# Designing a nanobody against the acidic face of dephospho-CoA kinase

## The target and its site

The target is dephospho-CoA kinase from Eubacteriales, the enzyme that completes coenzyme A synthesis; the sequence shown may be one domain of it. The binder is a nanobody. Structures and outcomes alike were computed, and nothing here rests on a laboratory measurement.

Target sequence: MITIGITGGVGSGKSSVLDYIKNHYSAYVILADEVGHQLMEPGGATYDRLIEVYGNGILMDNGTIDKRKLAEIAFKDNASIQKINGLTHPLICKAIVKEMEKIEKSGKYEFLFLETAILEESGMSDECDWVWYIHAPDEVRIERLIASRGYSRERCKAIMKQQMDEERFYEIADYVIENGGDFEETKAQIHRLLG

Starting binder: DVQLQESGGGLVQAGGSLRLSCAASGSVSNFRRMGWWRQAPGKEREFVARISKNGTILLADSVKGRFTISIDSAENTLALQMNRLKPEDTAVYYCFAILRGQYWGQGTQVTVSS

In silico complex, binder last:
């Protein structure tokens, strides 16, 4: 099974690429955000850890984590974001590696795709055989974000400014998938790499 | 265009040892992962072991403590040392490698007699 890390900025179309692959190839897809959400459910490792650190005050009446309260703690300053990430990211990465190993041993898939916003920062790029950078021009990304999410142009630029520099994406990637134009051109690039 | 050739298979009594080798047409240092799968008669392929380029090893639970996987850079081969062999280990053993794609050898027969 070939393991591929997916990286790219917001609005680059990673979800469209992964949806195409999932429907046309023998591929298993891991979304790190979904793993993170699962681990925040009652009985999940990050659920227990966050309550241990922040107390029951971060819970809703039904015993689930109140994501708004957690966001308020995170946005106080950069140190608060880093503290939450330091508690949660190792547990998420451990869960991802366990899932990757289980799927590898199953022999059911030709490909495994891992999508995460923190591919390099987490060291998860070392768990992948290849890294793909899903690229689109900034103006295309902005247009997509306005159309899909209703963001202002200024909000799109602010979000994009917080992400990893484009140069860094090119440094970590083994292959670049251009996804700024006709999706048939994107499919041709995917087919060239996957067969 | 990667070619893999297994060797070192054969007949061995239970409790014995065998060493499998997998020769590659390219440098083994360039592969992302190399490893072994096996298939017993009438069964599906079973994962045995793999080694990643960074030296990380994954073993099937059924072979932990008995099998060792390694890269021999001098011989340009992947090796599988199989100790304390059981009749259940009887299978065709296939070498695989990951570069741009996944490549397979033709397999080598291992037979463990009771």
């Amino acid at each position: 099974m070939i393991t591929i890390g997916i990286t790219g900025g917001v609005g680059s179309g990673k979800s469209s690429v992964l949806d195409y692959i999932k429907n046309h190839y023998s591929a298993y897809v891991i979304l790190a955000d979904e793993v993170g959400h699962q681990l925040m459910e009652p009985g999940g490792a990050t659920y227990d850890r966050l309550i241990e650190v922040y107390g029951n005050g971060i819970l809703m009446d039904n015993g689930t984590i109140d994501k708004r309260k957690l966001a308020e703690i995170a946005f106080k300053d950069n140190a608060s974001i880093q503290k939450i990430n330091g508690l949660t990211h190792p547990l998420i990465c451990k869960a991802i590696v366990k899932e990757m190993e289980k799927i590898e041993k199953s022999g059911k898939y030709e490909f495994l795709f891992l999508e995460t916003a923190i591919l390099e920062e987490s060291g998860m790029s070392d768990e992948c055989d290849w890294v793909w950078y899903i690229h689109a021009p900034d103006e295309v990304r902005i247009e997509r974000l306005i159309a899909s999410r209703g963001y202002s142009r200024e909000r799109c630029k602010a979000i994009m400014k917080q992400q990893m520099d484009e140069e860094r994406f090119y440094e970590i990637a083994d292959y670049v998938i251009e996804n700024g134009g006709d999706f048939e051109e994107t499919k041709a690039q995917i087919h060239r790499l996957l067969g | 265009d990667v070619q893999l050739q297994e060797s070192g298979g054969g007949l061995v009594q239970a409790g014995g040892s065998l060493r499998l080798s997998c020769a590659a047409s390219g440098s083994v240092s360039n592969f992302r992962r190399m490893g072994w799968w096996r298939q017993a008669p009438g069964k599906e392929r079973e994962f045995v072991a793999r080694i990643s380029k960074n030296g990380t090893i994954l073993l099937a639970d059924s072979v932990k403590g008995r099998f060792t996987i390694s890269i021999d850079s001098a011989e340009n081969t992947l090796a599988l040392q199989m100790n304390r062999l059981k009749p259940e280990d009887t299978a065709v053993y296939y070498c695989f490698a990951i570069l741009r794609g996944q490549y397979w050898g033709q397999g080598t027969q291992v037979t463990v007699s009771s």

Residues are numbered straight along each chain, not by an antibody scheme. The site joins a helix carrying Glu101, Glu104 and Lys105 to the chain's first residues, Met1 to Thr3, and to a stretch around Asp129 and Trp130, with Asp174 and Tyr175 nearby. It is rich in acids, with a few greasy spots between them. Each round edited the running best, which was replaced only when a round was predicted to do better.

## Positions 33 and 50, facing Glu104 and Asp129

The first round combined R33L, R50K, R100P and G101L. The binder's Arg33, in CDR1, made hydrogen bonds to Thr3 and the backbone of Met1, and salt bridges with Glu104 and Asp129. Arg50, in CDR2, paired with Glu104 and lay against it. In CDR3, Arg100 grazed Ile2, Trp130 and Tyr175, and Gly101 grazed Ile2. With these edits applied, binding was predicted to go down, by a wide margin. The model found no dependable placement, so there were no new contacts to read. Leucine carries no charge, so the lost pairing at 33 probably contributed, though the round did not isolate it.

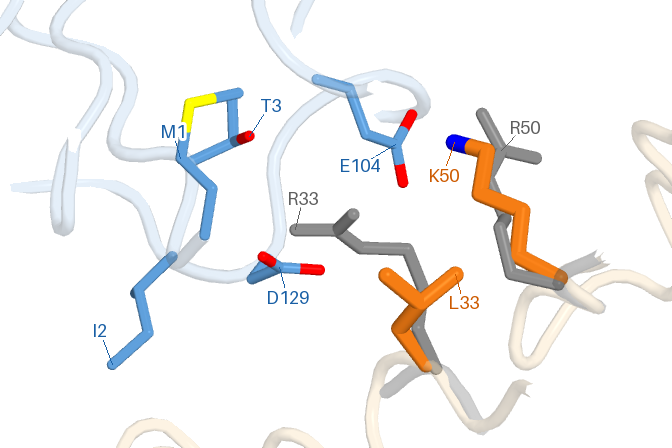
Old side chains in gray and new ones in orange for R33L and R50K, laid onto the earlier design's pose, with the target's Met1, Ile2, Thr3, Glu104 and Asp129 in blue. Each close-up shows one of several predicted models, with close polar atoms joined by dashes; the description keeps to bonds found in a majority of the models.

The next round narrowed to the same two arginines, with R33H and R50H, and so put the same contacts to Glu104, Asp129, Thr3 and Met1 at stake. The pair was predicted to leave a much weaker binder. Again no reliable pose emerged. Histidine is shorter than arginine and often uncharged, which may have left the acids poorly matched.

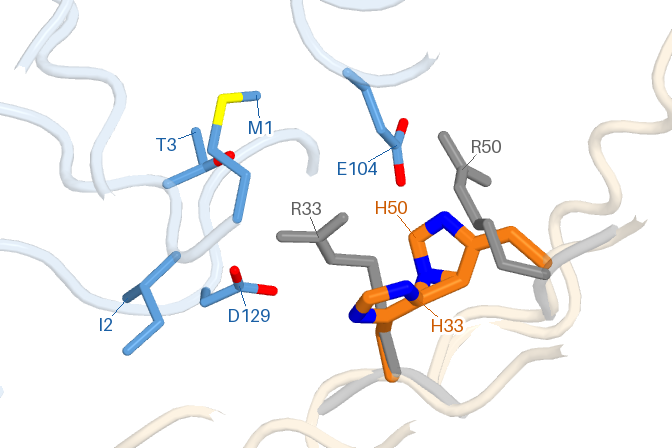
R33H and R50H laid onto the earlier design's pose, near Met1, Ile2, Thr3, Glu104 and Asp129.

A third round tried R33K with T56R. Arg33 had the contacts described above, while Thr56, in CDR2, had no steady contact with the target. Our model estimated that the two edits together boosted binding, plainly rather than slightly, and both were carried forward. Lys33 kept the Met1 backbone bond and both salt bridges but not the Thr3 bond. Arg56 lay against Glu127 and formed a salt bridge with it. Nearby, Asn54 gained a hydrogen bond to the backbone of Asp126 and Leu58 reached Glu104, while Gln102 lost its bond to the Met1 backbone. The new charge pair at Glu127 is a likely source of the gain, but the edits were not tested apart.

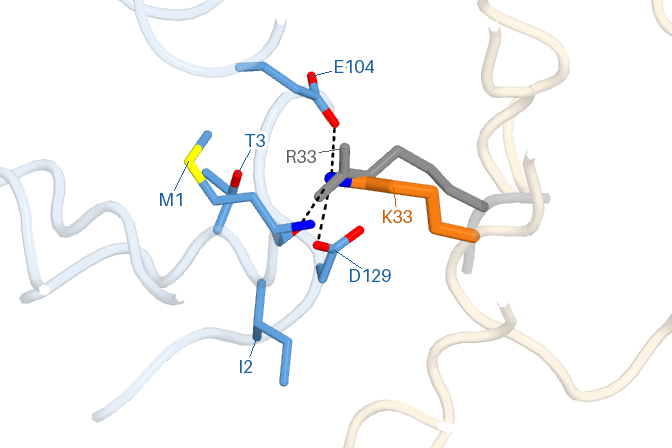
R33K beside the target's Met1, Ile2, Thr3, Glu104 and Asp129.

## The CDR2 edge and the third loop

From that running best, the next round made R32L, N54G, L58V and L59H. Arg32 rested on Asp129 and Trp130 and paired with Asp174; Asn54 bonded to the backbone of Asp126; Leu58 lay against Glu101, Glu104 and Lys105; and Leu59 only touched the edge of Lys105. The combination was predicted to weaken binding severely. No trustworthy pose came back. Leucine at 32 cannot pair with Asp174, and glycine at 54 has no side chain to offer Asp126; either loss could have mattered.

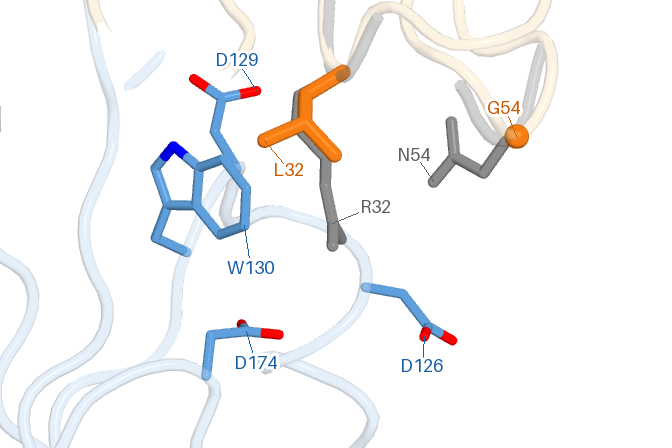
R32L and N54G laid onto the earlier design's pose, near Asp126, Asp129, Trp130 and Asp174.

L58F, I98V, R100Y and Q102H came next. Leu58 sat on the helix as before, Ile98 was lodged against Ile2 and Asp129, Gln102 rested on Ile2, and Arg100 lightly touched Trp130, Tyr175 and Leu193. Carrying these edits, the complex was predicted to be far less stable than the running best. The placement was too uncertain to interpret. Two greasy contacts changed size at once, which may have spoiled the fit, but no single edit can be blamed.

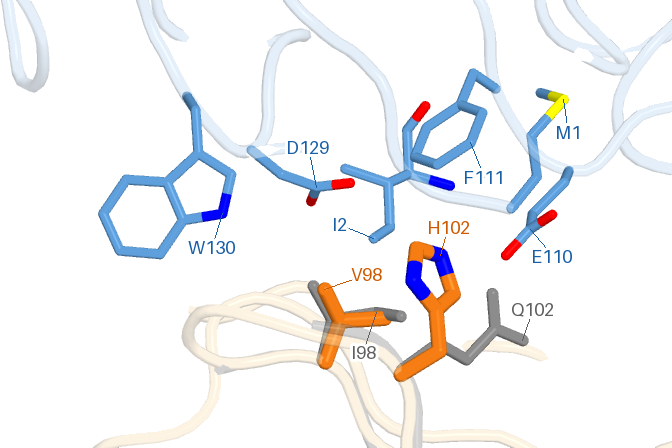
Q102H and I98V laid onto the earlier design's pose, near Met1, Ile2, Glu110, Phe111, Asp129 and Trp130.

R100T and Q102K were then tried together, at the same light Arg100 contacts and the same Gln102 contact with Ile2. With both applied, binding was predicted to stay about flat, so the running best stood. Thr100 still brushed Trp130 and Tyr175, and Lys102 brushed Met1 and Ile2. Both side chains sat at the margin, so there was probably little to lose.

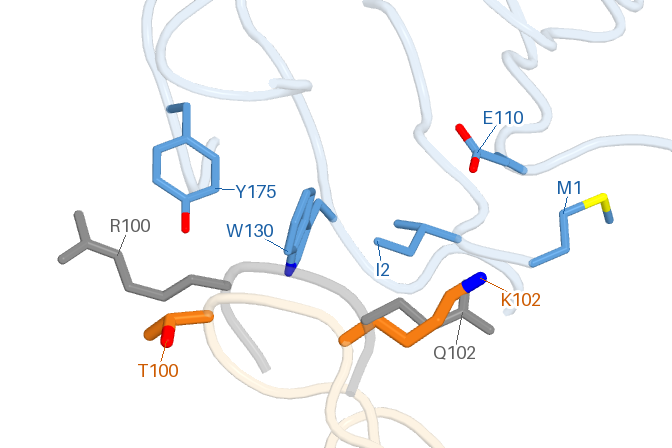
R100T and Q102K near Met1, Ile2, Glu110, Trp130 and Tyr175.

## Leu58, the helix and the chain's first residues

The following round combined K33R, L58I, I98V and G101Y. Lys33 held Glu104, Asp129 and the Met1 backbone; Leu58 covered Glu101, Glu104 and Lys105; Ile98 touched Ile2 and Asp129; Gly101 grazed Ile2. The set was predicted to leave a much weaker binder. Arg33 kept its partners, but Ile58 now touched only Glu101 and Val98 only Asp129. The thinner packing fits the direction of the result, though it hardly explains its size.

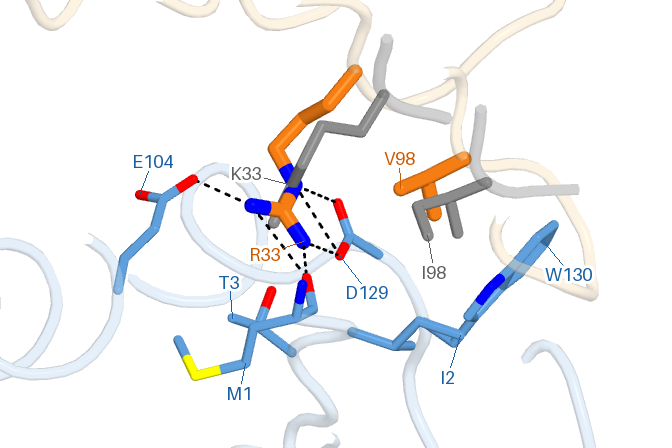
K33R and I98V near Met1, Ile2, Thr3, Glu104, Asp129 and Trp130.

L58I returned with Q102D, at the same Leu58 contacts and at Gln102's contact with Ile2. Our model estimated that this pair greatly diminished binding. Ile58 lost Glu104 but kept Glu101 and Lys105, while Asp102 merely skimmed Ile2. Isoleucine is branched differently from leucine and may fit the helix less well, but Q102D could equally have done the damage.

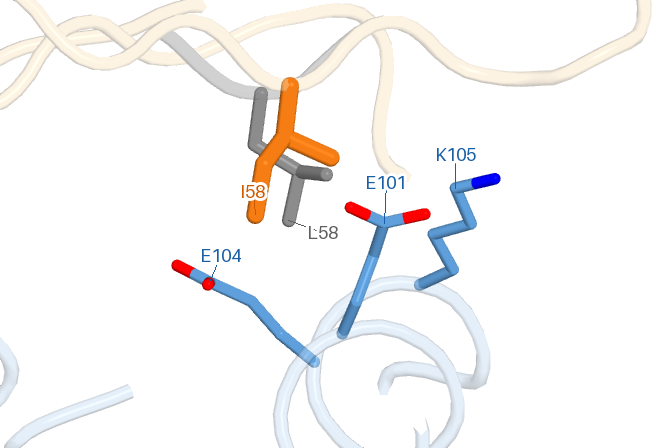
L58I beside Glu101, Glu104 and Lys105 on the target's helix.

R50Y, L59I, G101Q and Q102E followed. Arg50 paired with Glu104, Leu59 skirted Lys105, Gly101 skirted Ile2, and Gln102 rested on Ile2. Together they were predicted to weaken binding severely, and the binder sat differently on the target. Tyr50 now lay on Trp130 and bonded to the backbone of Asp129, Glu102 rested on Tyr175 and bonded to it, and positions 59 and 101 had no steady contact. Neutral tyrosine could not replace the charge pairing with Glu104, a plausible part of the loss.

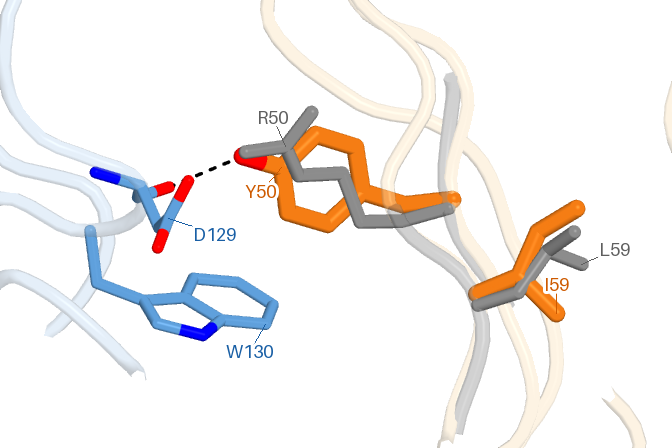
R50Y and L59I near Asp129 and Trp130, with the old binder laid onto the new pose.

K33N and L99V came next. Lys33 made its usual salt bridges and Met1 backbone bond, while Leu99, in CDR3, used its own backbone to bond to Trp130. Carrying both edits, the complex was predicted to be far less stable than the running best. Asn33 only grazed Glu104 and Asp129, and Val99 grazed Trp130 without the bond. Asparagine is short and uncharged, so it could not form the salt bridges; the share due to L99V is unknown.

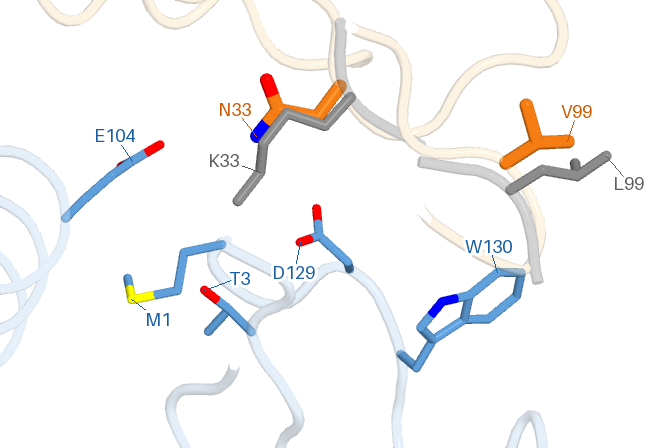
K33N and L99V near Met1, Thr3, Glu104, Asp129 and Trp130.

## Around Asp126, Asp129 and Asp174

The next round made N30S, S52N, N54S and R100N. Asn30 and Ser52 had no steady contact, Asn54 bonded to the backbone of Asp126, and Arg100 touched Trp130, Tyr175 and Leu193 lightly. With these four applied, binding was predicted to go up plainly, and all were carried forward. Ser54 kept the Asp126 backbone bond, Asn52 brushed Asp126 and Glu127, and Asn100 still brushed Trp130 and Tyr175. The unedited Lys53 now lay against Asp126 and bonded to the backbone of Cys128, while Arg32 no longer rested on Trp130. Lysine beside an aspartate is a sensible match, but which edit brought it there is unclear.

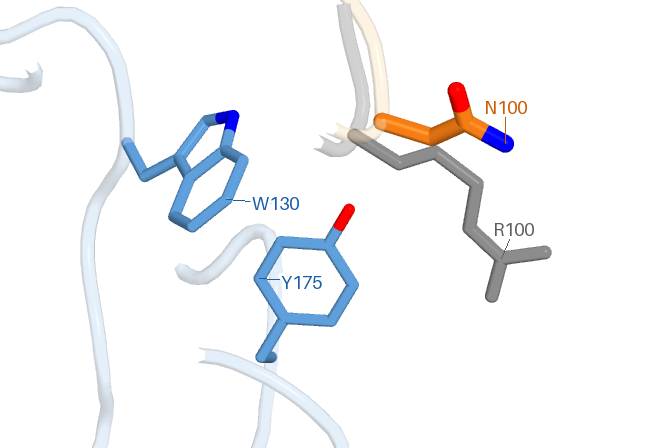
R100N beside Trp130 and Tyr175 of the target.

From this new running best, R32Q, S54D, R56Q and G101F were combined. Arg32 bonded to the backbone of Asp129 and paired with Asp174; Ser54 held the Asp126 backbone; Arg56 paired with Glu101 and Glu127; Gly101 grazed Trp130. They were predicted to leave a much weaker binder, with no pose worth reading. Three of the four edits removed positive charge or added negative charge beside an acidic surface, a likely handicap.

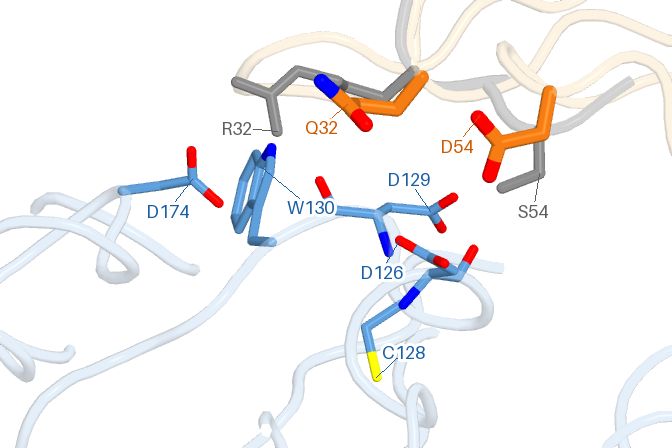
R32Q and S54D laid onto the earlier design's pose, near Asp126, Cys128, Asp129, Trp130 and Asp174.

R50E was then paired with N100T. Arg50 still held Glu104, and Asn100 lightly touched Trp130 and Tyr175. Our model estimated that the pair strongly diminished binding, and it offered no firm placement. Glutamate would set like charge against Glu104. Threonine at 100 had been harmless in an earlier background, which makes R50E the likelier culprit without proving it.

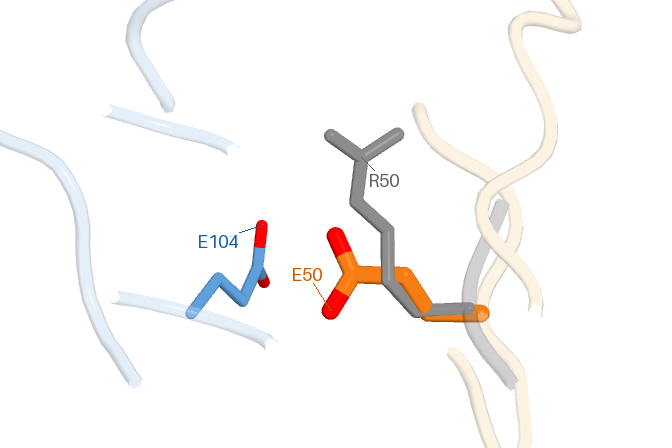
R50E laid onto the earlier design's pose, beside the target's Glu104.

## The helix and both neighboring loops

L58W and I98N were tried together, at Leu58's contacts with Glu101, Glu104 and Lys105 and Ile98's with Ile2 and Asp129. The pair was predicted to weaken binding severely, and the pose was unresolved. Tryptophan is much bulkier than leucine and may not have fitted, though polar asparagine near Ile2 is also suspect.

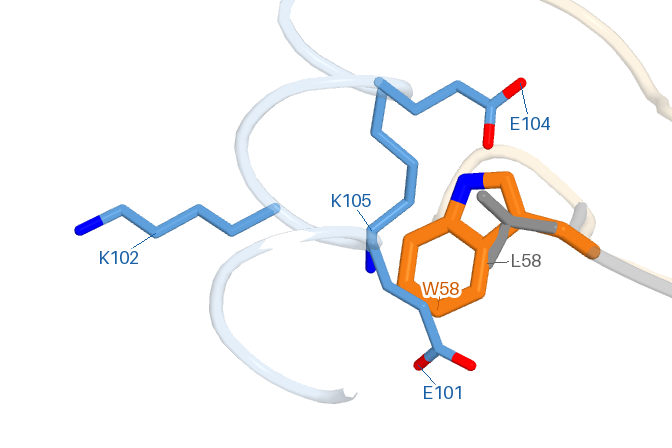
L58W laid onto the earlier design's pose, near Glu101, Lys102, Glu104 and Lys105.

K33W, N52Q, L58E and G101L followed. Lys33 held Glu104, Asp129 and the Met1 backbone, Asn52 brushed Asp126 and Glu127, Leu58 covered the helix, and Gly101 grazed Trp130. Carrying them, the complex was predicted to be far less stable than the running best, again without a usable pose. Tryptophan lacks the charge that lysine offered the two acids, one probable cause among four edits.

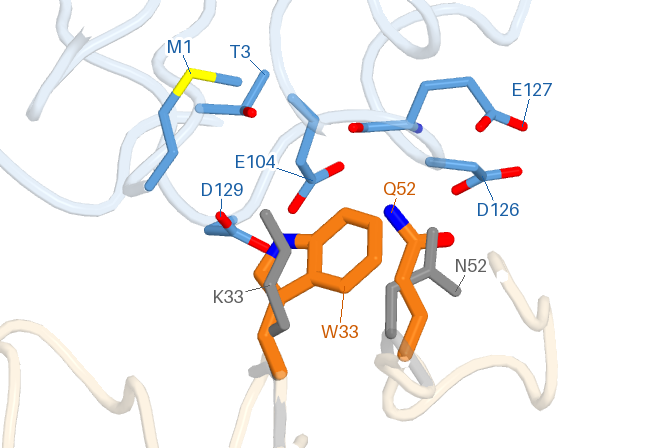
K33W and N52Q laid onto the earlier design's pose, near Met1, Thr3, Glu104, Asp126, Glu127 and Asp129.

Another round placed tyrosines at three positions, R50Y, R56Y and L58Y, alongside L59V. Arg50 paired with Glu104, Arg56 with Glu101 and Glu127, Leu58 lay on the helix, and Leu59 skirted Lys105. With these applied, binding was predicted to go down sharply, and no pose could be trusted. Two positive charges facing glutamates were lost together, which probably hurt.

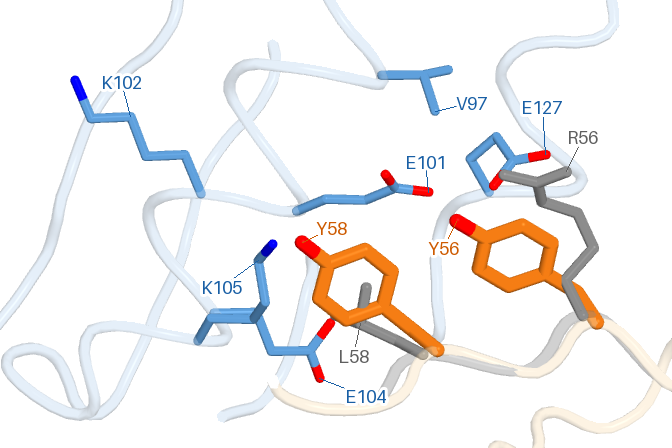
L58Y and R56Y laid onto the earlier design's pose, near Val97, Glu101, Lys102, Glu104, Lys105 and Glu127.

The last round combined R32H, N52Y, L59Y and Q102L. Arg32 held Asp129 and Asp174, Asn52 brushed Asp126 and Glu127, Leu59 touched Lys105, and Gln102 touched Met1 and Ile2. The set was predicted to leave a much weaker binder, with no settled pose. Histidine is a shorter and less reliable positive charge than arginine, a possible weakness opposite Asp174.

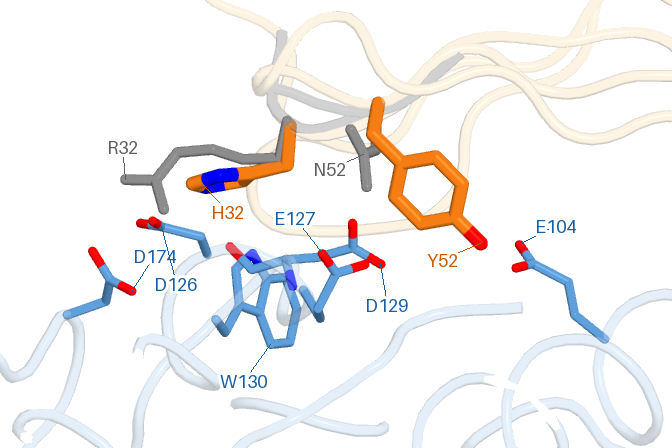
R32H and N52Y laid onto the earlier design's pose, near Glu104, Asp126, Glu127, Asp129, Trp130 and Asp174.

## The finished design

The overall best was therefore the running best carrying R33K, T56R, N30S, S52N, N54S and R100N, predicted to bind far better than the starting nanobody.

Final binder: DVQLQESGGGLVQAGGSLRLSCAASGSVSSFRKMGWWRQAPGKEREFVARINKSGRILLADSVKGRFTISIDSAENTLALQMNRLKPEDTAVYYCFAILNGQYWGQGTQVTVSS

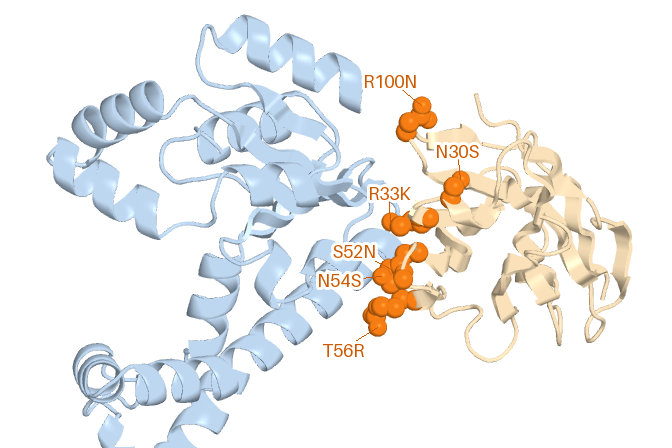
The whole final complex, target in pale blue and binder in pale orange, with the side chains that differ from the start shown as orange spheres.

## What this site asks of a binder

The predictions favor positive charge spread across the acidic face. Position 33 wants a long cationic side chain for Glu104 and Asp129: lysine belongs to the best design, and arginine made the same salt bridges. Arginine is favored at 50 for Glu104, at 32 for Asp129 and Asp174, and at 56 for Glu127 and Glu101. Every replacement tried at 32 and 50 came in a losing combination, including lysine at 50, so charge alone may not suffice there.

Between the charges, the site favors leucine at 58 against the helix and isoleucine at 98 against Ile2. Smaller, larger and polar substitutes all appeared in losing rounds, never alone. Leucine at 99 is worth keeping for its backbone bond to Trp130. At 54, a small polar residue, asparagine or serine, can hold the Asp126 backbone.

Position 100 looks more forgiving: threonine was neutral in one round, and asparagine is in the best design. Lysine at 102 was also tolerated. Glycine at 101 is the safer choice, since every larger residue there fell in a losing set. Above all, the predictions advise against removing positive charge or adding negative charge opposite these acids, and against reshaping Leu58. Testing those edits singly would show how much each one matters.